# Sequence changes in a nanobody designed against 7,8-dihydroneopterin aldolase

The target is 7,8-dihydroneopterin aldolase, with the sequence: MDAIIIEGLKVETVIGCFNWERQIIQPLMLDLTIHNDLSRAAESDKLEDTLNYAQICELSAQAIQQAKPELIEHAANLVLQCLFETFPSIEKITITIRKPAIIAEANAVGIRLERTRNNFCARPSE

The starting nanobody, numbered sequentially along its chain like the target, is: QVQLQESGGGLVQPGGSLRLSCAASGDIPSAYFVGWYRQAPGHQRELVAVKGKNGFAFYTESVKGRFTISRDNARKMVYLQMNSLKPEDTAVYYCNALDLEGYHGKGDIEDYWGQGTQVTVSS

Computed backbone of the complex, before any changes:
């Protein structure tokens, strides 16, 4: 399945449930695999036939930054919701979010969610 | 209950140094994070530094490179070494401990606070 790949998108935000975390900015690192039919853009060489990659990055960052989530699972869900609502042609999204570890034994803690439009739209959005 | 008592505050000239100490009683060995906050008149209490059990440390940008947080778990002590002090560092400094052992699930977390020690940096 055709996909747009965004790797290492840095999103600086308030994230975490600890009181001290609510007062600082931490970097989240996002990887996105966005399944979308790319056949028309591949043949036409026209920008209007593909998704705006810069817009995807900006909307993903803003969805997290405005919400200031406690959980990275919720941060991922906010990005999924925003992208599915904004870009009707997206069929499936895989998102990985990594947060710098506050535990010295690990470099980062992360989660990976994979959702199709049908699977995601059938779930409670709240 | 954890009881926290700060000491080491005082008056110092710009560029000077102070070392704050925080003595803990009770169950401080269970505290996952220890930290220092400060509050200047007319401002909200702000984070200065936090230190975890296993070497993690974070410093707010305004003190990074000048302040060092440390902990001695055997002695139940937390320290803040403050170097190159500036007038804007003037505040009441509070010791903090964050205990995770009593809570599970959605992250119900208890913060414990000292009573504060005044640091004044004046020209």
């Amino acid at each position: 399945m055709d996909a747009i790949i965004i790797e290492g998108l840095k999103v600086e935000t308030v994230i975490g449930c600890f009181n001290w975390e609510r007062q600082i900015i931490q970097p989240l690192m996002l990887d996105l695999t966005i399944h979308n039919d790319l056949s028309r853009a591949a043949e036409s060489d026209k920008l209007e036939d593909t998704l705006n990659y810069a817009q995807i990055c900006e909307l993903s960052a803003q969805a997290i930054q405005q919400a200031k989530p406690e959980l990275i699972e919720h941060a991922a869900n906010l990005v999924l919701q925003c992208l599915f609502e904004t870009f009707p042609s997206i069929e499936k999204i895989t998102i990985t979010i990594r947060k710098p570890a506050i535990i010295a034994e690990a470099n980062a803690v992360g989660i990976r969610l994979e959702r199709t439009r049908n699977n995601f739209c059938a779930r409670p959005s709240e | 209950q954890v009881q926290l008592q700060e000491s080491g505050g005082g008056l110092v000239q710009p560029g000077g140094s102070l070392r704050l100490s925080c003595a803990a009683s009770g169950d401080i060995p269970s505290a996952y994070f220890v930290g220092w906050y400060r509050q200047a008149p007319g401002h909200q209490r702000e984070l200065v530094a936090v230190k975890g059990k296993n070497g993690f440390a974070f410093y707010t940008e305004s003190v990074k490179g000048r302040f060092t947080i440390s902990r001695d778990n055997a002695r139940k002590m937390v320290y803040l070494q403050m170097n190159s002090l500036k007038p804007e560092d003037t505040a009441v400094y509070y010791c903090n401990a964050l205990d995770l052992e009593g809570y599970h699930g959605k992250g119900d977390i208890e913060d414990y606070w000292g009573q504060g020690t005044q640091v004044t940096v004046s020209s």

All structures described here, and all judgments of whether a mutation strengthens or weakens binding, are computed rather than measured.

1. Compared with the starting design, F33Y in CDR1 together with G55L and F56E in CDR2 produces looser predicted binding. Originally, the binder's F33 rests against target F18, W20 and I102, its F56 against W20 and I102, and its G55 only grazes A104. The variant cannot be placed reliably on the target. A charged glutamate may be a poor replacement for a ring on so hydrophobic a surface, but the three effects cannot be separated. The starting sequence remains the working design.

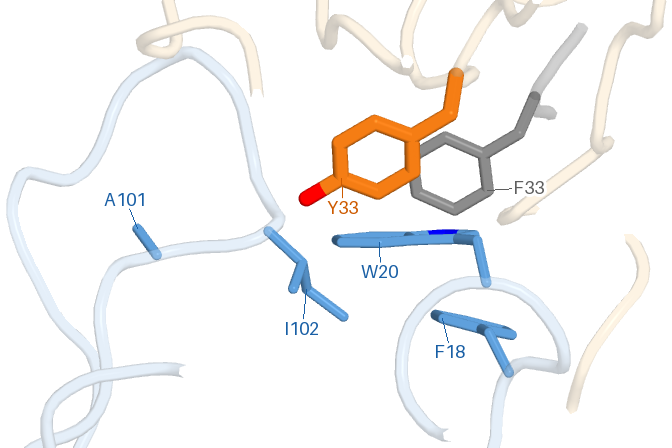
F33Y in the binder beside target F18, W20, A101 and I102, with the old side chain in gray, the new one in orange and the target's residues in blue. Each close-up shows one of several predicted models, with close polar atoms joined by dashes; the description keeps to bonds found in a majority of the models.

2. Adding L98E and G102T to CDR3 should make binding tighter. The binder's L98 touches only target F18, whereas E98 keeps that contact, reaches N19 and forms hydrogen bonds to the backbone of N19 and W20. Binder position 102 has no lasting contact before or after. Elsewhere, binder Y32 meets target F18 and binder F58 meets W20, while a hydrogen bond from the backbone of binder L47 to target Q23 is lost. A carboxylate can accept hydrogen bonds from backbone amides, as leucine cannot, so E98 is the likelier contributor, although it is not tested alone. Both mutations enter the working design.

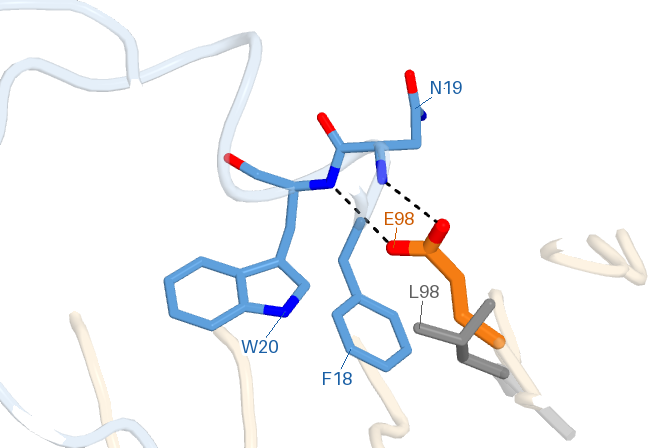
L98E in the binder, with target F18, N19 and W20.

3. The modelled interaction with the target suffers in the E98P variant. Proline still lies against target F18 but gives up the glutamate's contact with N19 and its hydrogen bonds to the N19 and W20 backbone. Binder F58 also leaves W20. New hydrogen bonds from the backbones of binder G107 and I109, to target E70 and N19 respectively, evidently do not compensate. The result suggests that the polar contacts of E98 matter, though proline may also constrain the loop. E98 stays.

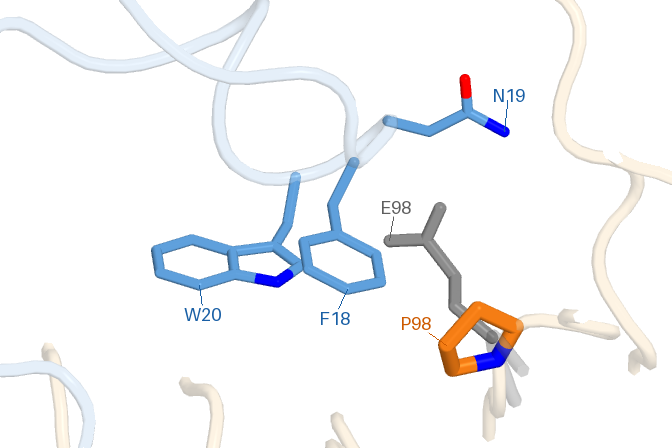
E98P in the binder, with target F18, N19 and W20.

4. The combination of N54R and F56A in CDR2 with I109Y in CDR3 is likely a setback. Binder R54 turns a hydrogen bond with target E105 into a salt bridge, and Y109 keeps F18 while trading contact with C17 for a hydrogen bond to N19. A56, however, loses the ring's contacts with target W20 and I102 and only brushes I103. Its neighbours rearrange: binder F33 shifts from I102 to I103, V50 reaches I103, and F58 moves from W20 to I102. Lost hydrophobic coverage plausibly outweighs the polar gains, and none of the mutations is kept.

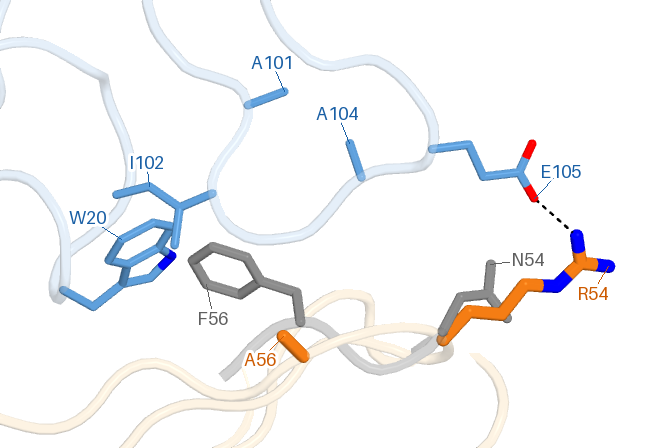
F56A and N54R in the binder, with target W20, A101, I102, A104 and E105.

5. With F33K and I109S installed, the nanobody is expected to prove a far inferior binder. In the working design, F33 covers target F18, W20 and I102, and I109 lies against C17 and F18. The variant yields no dependable binding geometry. Both mutations replace a nonpolar neighbour of target F18 with a charged or polar one, which probably leaves that ring poorly covered. The working design is unchanged.

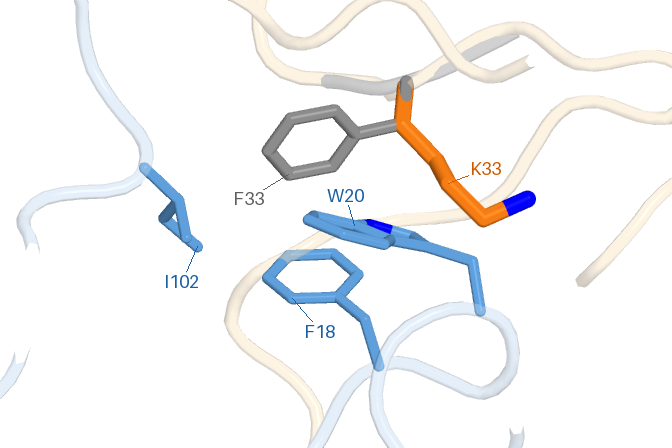
F33K in the binder, laid onto the earlier design's pose, with target F18, W20 and I102.

6. The F33H variant is predicted to bind the target less well than the working design. Histidine retains target F18 and W20 and adds a hydrogen bond to W20, while binder E98 gains one to N19. The contact with target I102 disappears, however. Since this is the only mutation, the smaller, more polar ring appears to lose more in hydrophobic contact than it recovers through hydrogen bonding. F33 is retained.

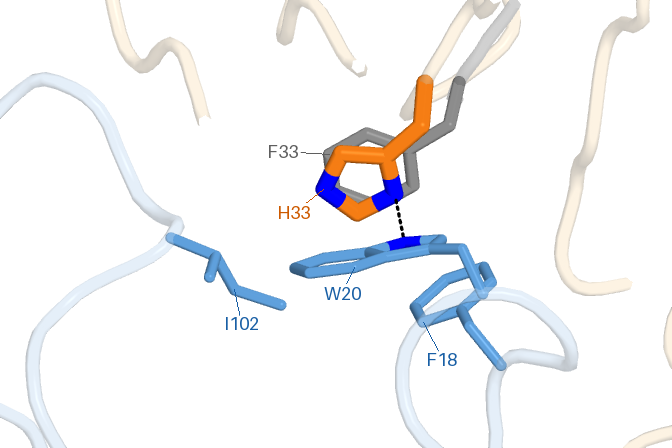
F33H in the binder, with target F18, W20 and I102.

7. F33V, set against the working design, gives looser computed binding. Valine touches target W20 but reaches neither F18 nor I102. Binder Y32 picks up target I103 and the L47 backbone regains its hydrogen bond to Q23, without making up the difference. Hydrophobicity alone therefore seems insufficient at binder position 33, where the side chain must apparently be large enough to span the patch. The mutation is dropped.

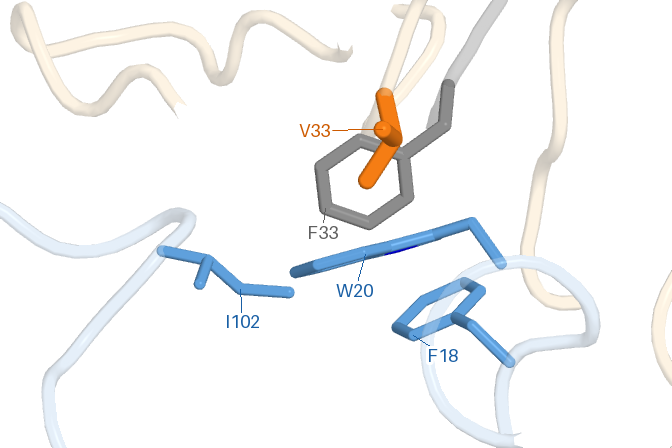
F33V in the binder, with target F18, W20 and I102.

8. Introducing F33E and E98Y should make binding much weaker. The pair removes both the binder's ring on target F18, W20 and I102 and its carboxylate at the N19 and W20 backbone, and no credible arrangement of the complex emerges. The binder still offers an aromatic and an acidic side chain, but each now presumably faces a surface better suited to the other. Neither mutation is carried forward.

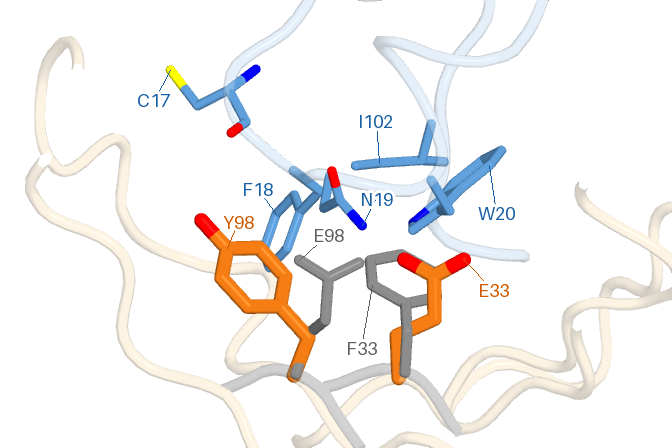
E98Y and F33E in the binder, laid onto the earlier design's pose, with target C17, F18, N19, W20 and I102.

9. The predicted interaction benefits from Y32N in CDR1. Binder residue 32 sits against target F18 both as tyrosine and as asparagine, so the contacts do not explain the gain. They do indicate that this position, unlike its neighbour F33, can do without an aromatic ring. Y32N joins the working design.

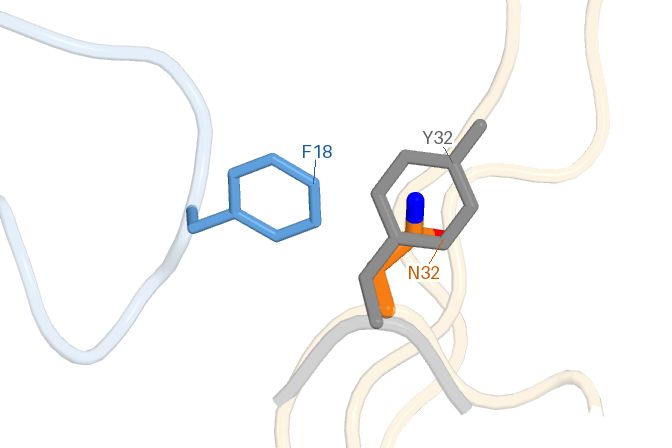
Y32N in the binder, with target F18.

10. F33N with F56I is likely a major setback. Binder N33 only skims target F18, W20 and I103, where F33 sits firmly on F18, W20 and I102. I56 keeps target I103 but loses the phenylalanine's contacts with W20 and I102. Binder N32 also leaves F18, and F58 leaves W20. In the framework, Y37 gains contact with target Q23 and a hydrogen bond to the W20 backbone, and the L47 backbone bonds to Q23. These additions seem unable to replace the rings around W20 and I102, and the working design stands.

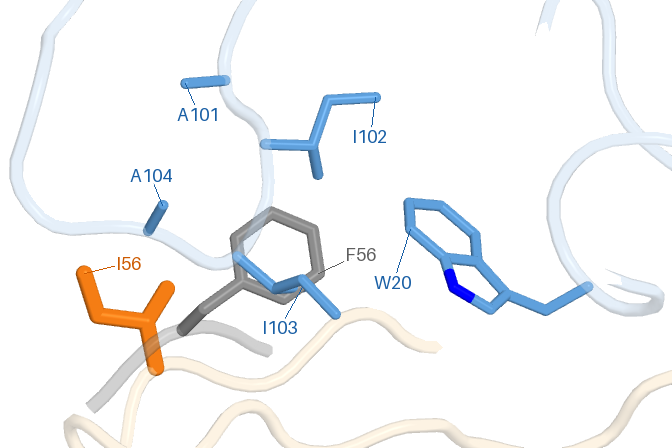
F56I in the binder, with target W20, A101, I102, I103 and A104.

11. Carrying E98D and L100Y in CDR3, the nanobody is expected to be an inferior binder. D98 preserves the contacts with target F18 and N19 and the hydrogen bonds to the N19 and W20 backbone, but lacks a further bond to N19 that E98 makes in the working design. Y100 settles against target F18, which L100 hardly reaches. Aspartate's shorter reach may be the cost, or tyrosine may fit less well than its added contact implies. The pairing leaves this unresolved, and both are discarded.

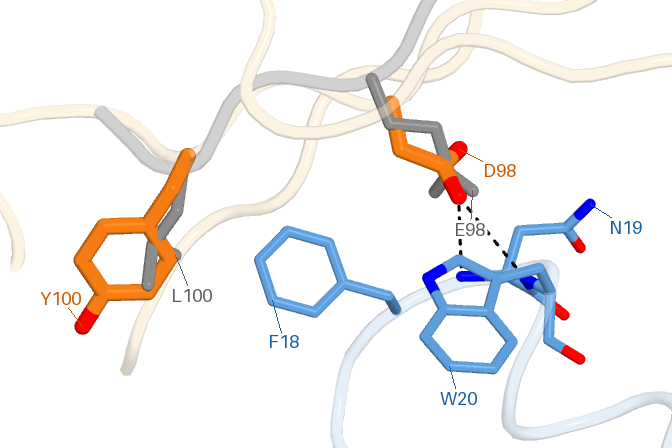
E98D and L100Y in the binder, with target F18, N19 and W20.

12. The variant with F33T, F56W and I109V is computed to be a far worse binder than the working design. Binder T33 touches and hydrogen-bonds to target W20 but loses F18 and I102. W56, despite its larger ring, keeps only I102 and loses W20 and I103, while V109 holds F18 but no longer reaches C17. Every mutated position covers less of the target, so the loss may well be shared among them. None is adopted.

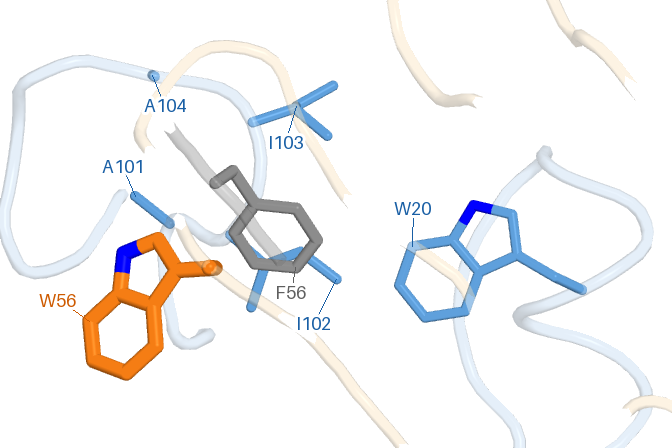
F56W in the binder, with target W20, A101, I102, I103 and A104.

13. F33K alone produces much looser predicted binding than the working design. With lysine in place of the ring that spans target F18, W20 and I102, the nanobody has no well-defined position on the target. This mutation could thus account for the result of round 5 without I109S, although the working design has since acquired N32. The probable cause is the loss of a flat, nonpolar surface combined with the cost of burying a charge. F33 stays.

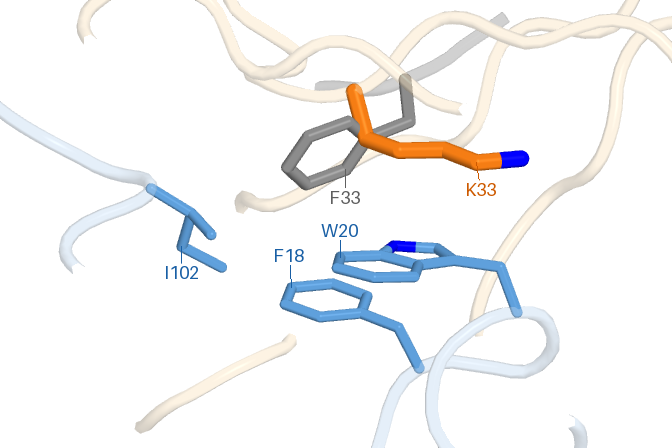
F33K in the binder, with target F18, W20 and I102.

14. Adding V50H, N54V and F58L to CDR2 should weaken binding greatly. In the working design, V50 touches target W20, N54 contacts and hydrogen-bonds to E105, and F58 lies against W20 and I24. No trustworthy model of the variant complex is obtained. Histidine may crowd W20, valine cannot reproduce the bond to E105, and leucine offers less surface than phenylalanine, but no single cause can be assigned. All three are set aside.

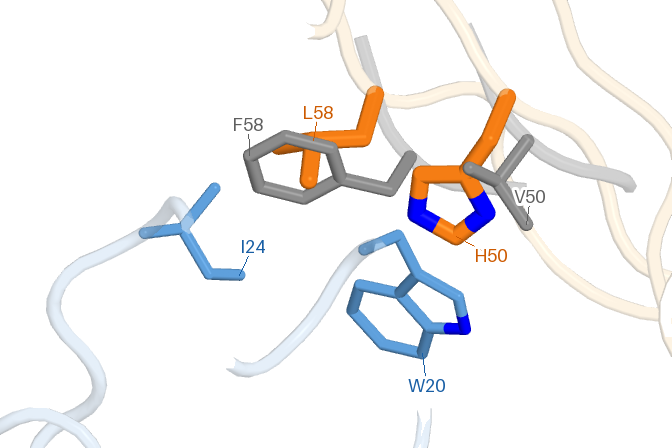
F58L and V50H in the binder, with target W20 and I24.

15. The modelled interaction benefits from P29A in CDR1 together with D99V and D111N in CDR3. Binder positions 29 and 99 make no persistent target contact in either form. D111 hydrogen-bonds to target N19, whereas N111 scarcely touches it, and framework Y37 now bonds to N19 and the W20 backbone. Removing two negative charges near E98 in the sequence, or altering the shape of the loops, could favor this arrangement, but the contacts do not single out a mutation. All three enter the working design.

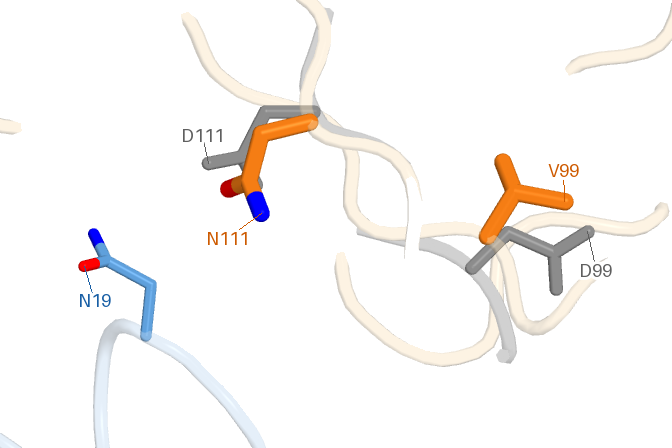
D111N and D99V in the binder, with target N19.

16. N32Q, F33Y and I109L together are likely a step backward. Binder Q32 touches target F18 just as N32 does. Y33 keeps F18 and W20 but loses I102, L109 keeps F18 but loses C17, and binder F56 slips off I103. Although each mutation is conservative, an added hydroxyl or a shifted branch point may be enough to disturb a close hydrophobic fit. The mutations are not kept.

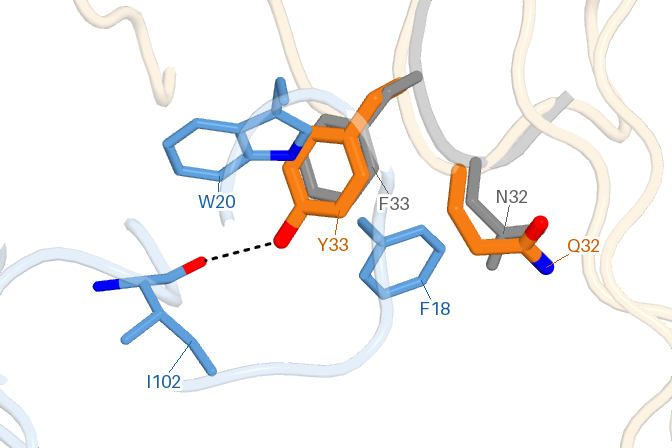
F33Y and N32Q in the binder, with target F18, W20 and I102.

The best design overall is that of round 15, which carries P29A, Y32N, L98E, D99V, G102T and D111N. It is predicted to bind far better than the starting nanobody, though its modelled interface is only moderately certain.

Its sequence is: QVQLQESGGGLVQPGGSLRLSCAASGDIASANFVGWYRQAPGHQRELVAVKGKNGFAFYTESVKGRFTISRDNARKMVYLQMNSLKPEDTAVYYCNAEVLETYHGKGDIENYWGQGTQVTVSS

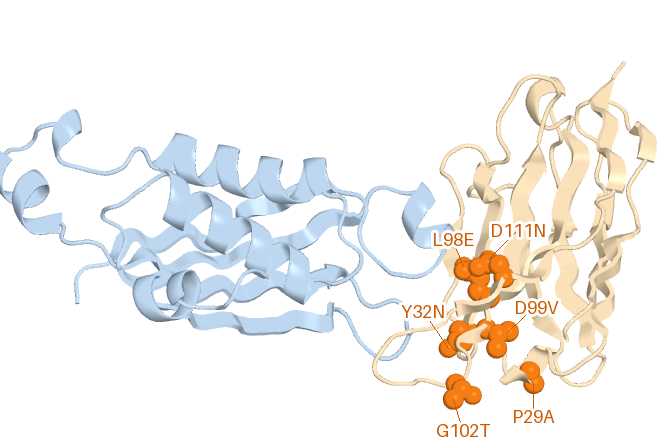
The whole final complex, with the target in pale blue, the binder in pale orange and the side chains that differ from the start as orange spheres.

Against this target, the predictions favor a binder that covers the hydrophobic patch formed by F18, W20, I102 and I103. Phenylalanine at binder position 33 has the firmest support, since histidine, valine and lysine each lower predicted binding on their own. Binder F56, F58, V50 and L47 surround target W20, with F56 extending to I102 and I103 and F58 to I24, while I109 covers C17 and F18. The evidence for keeping 50, 56, 58 and 109 comes only from combined mutations, and L47 is untested.

Beside this patch, the predictions favor polar partners for target N19 and the backbone of N19 and W20, supplied by glutamate at binder position 98 and by framework Y37. Asparagine is preferred to tyrosine at position 32, for reasons the contacts do not reveal. The changes to avoid are charged, polar or small side chains at 33, proline at 98, and combinations that give up coverage of W20 and I102, even in exchange for a new hydrogen bond or salt bridge.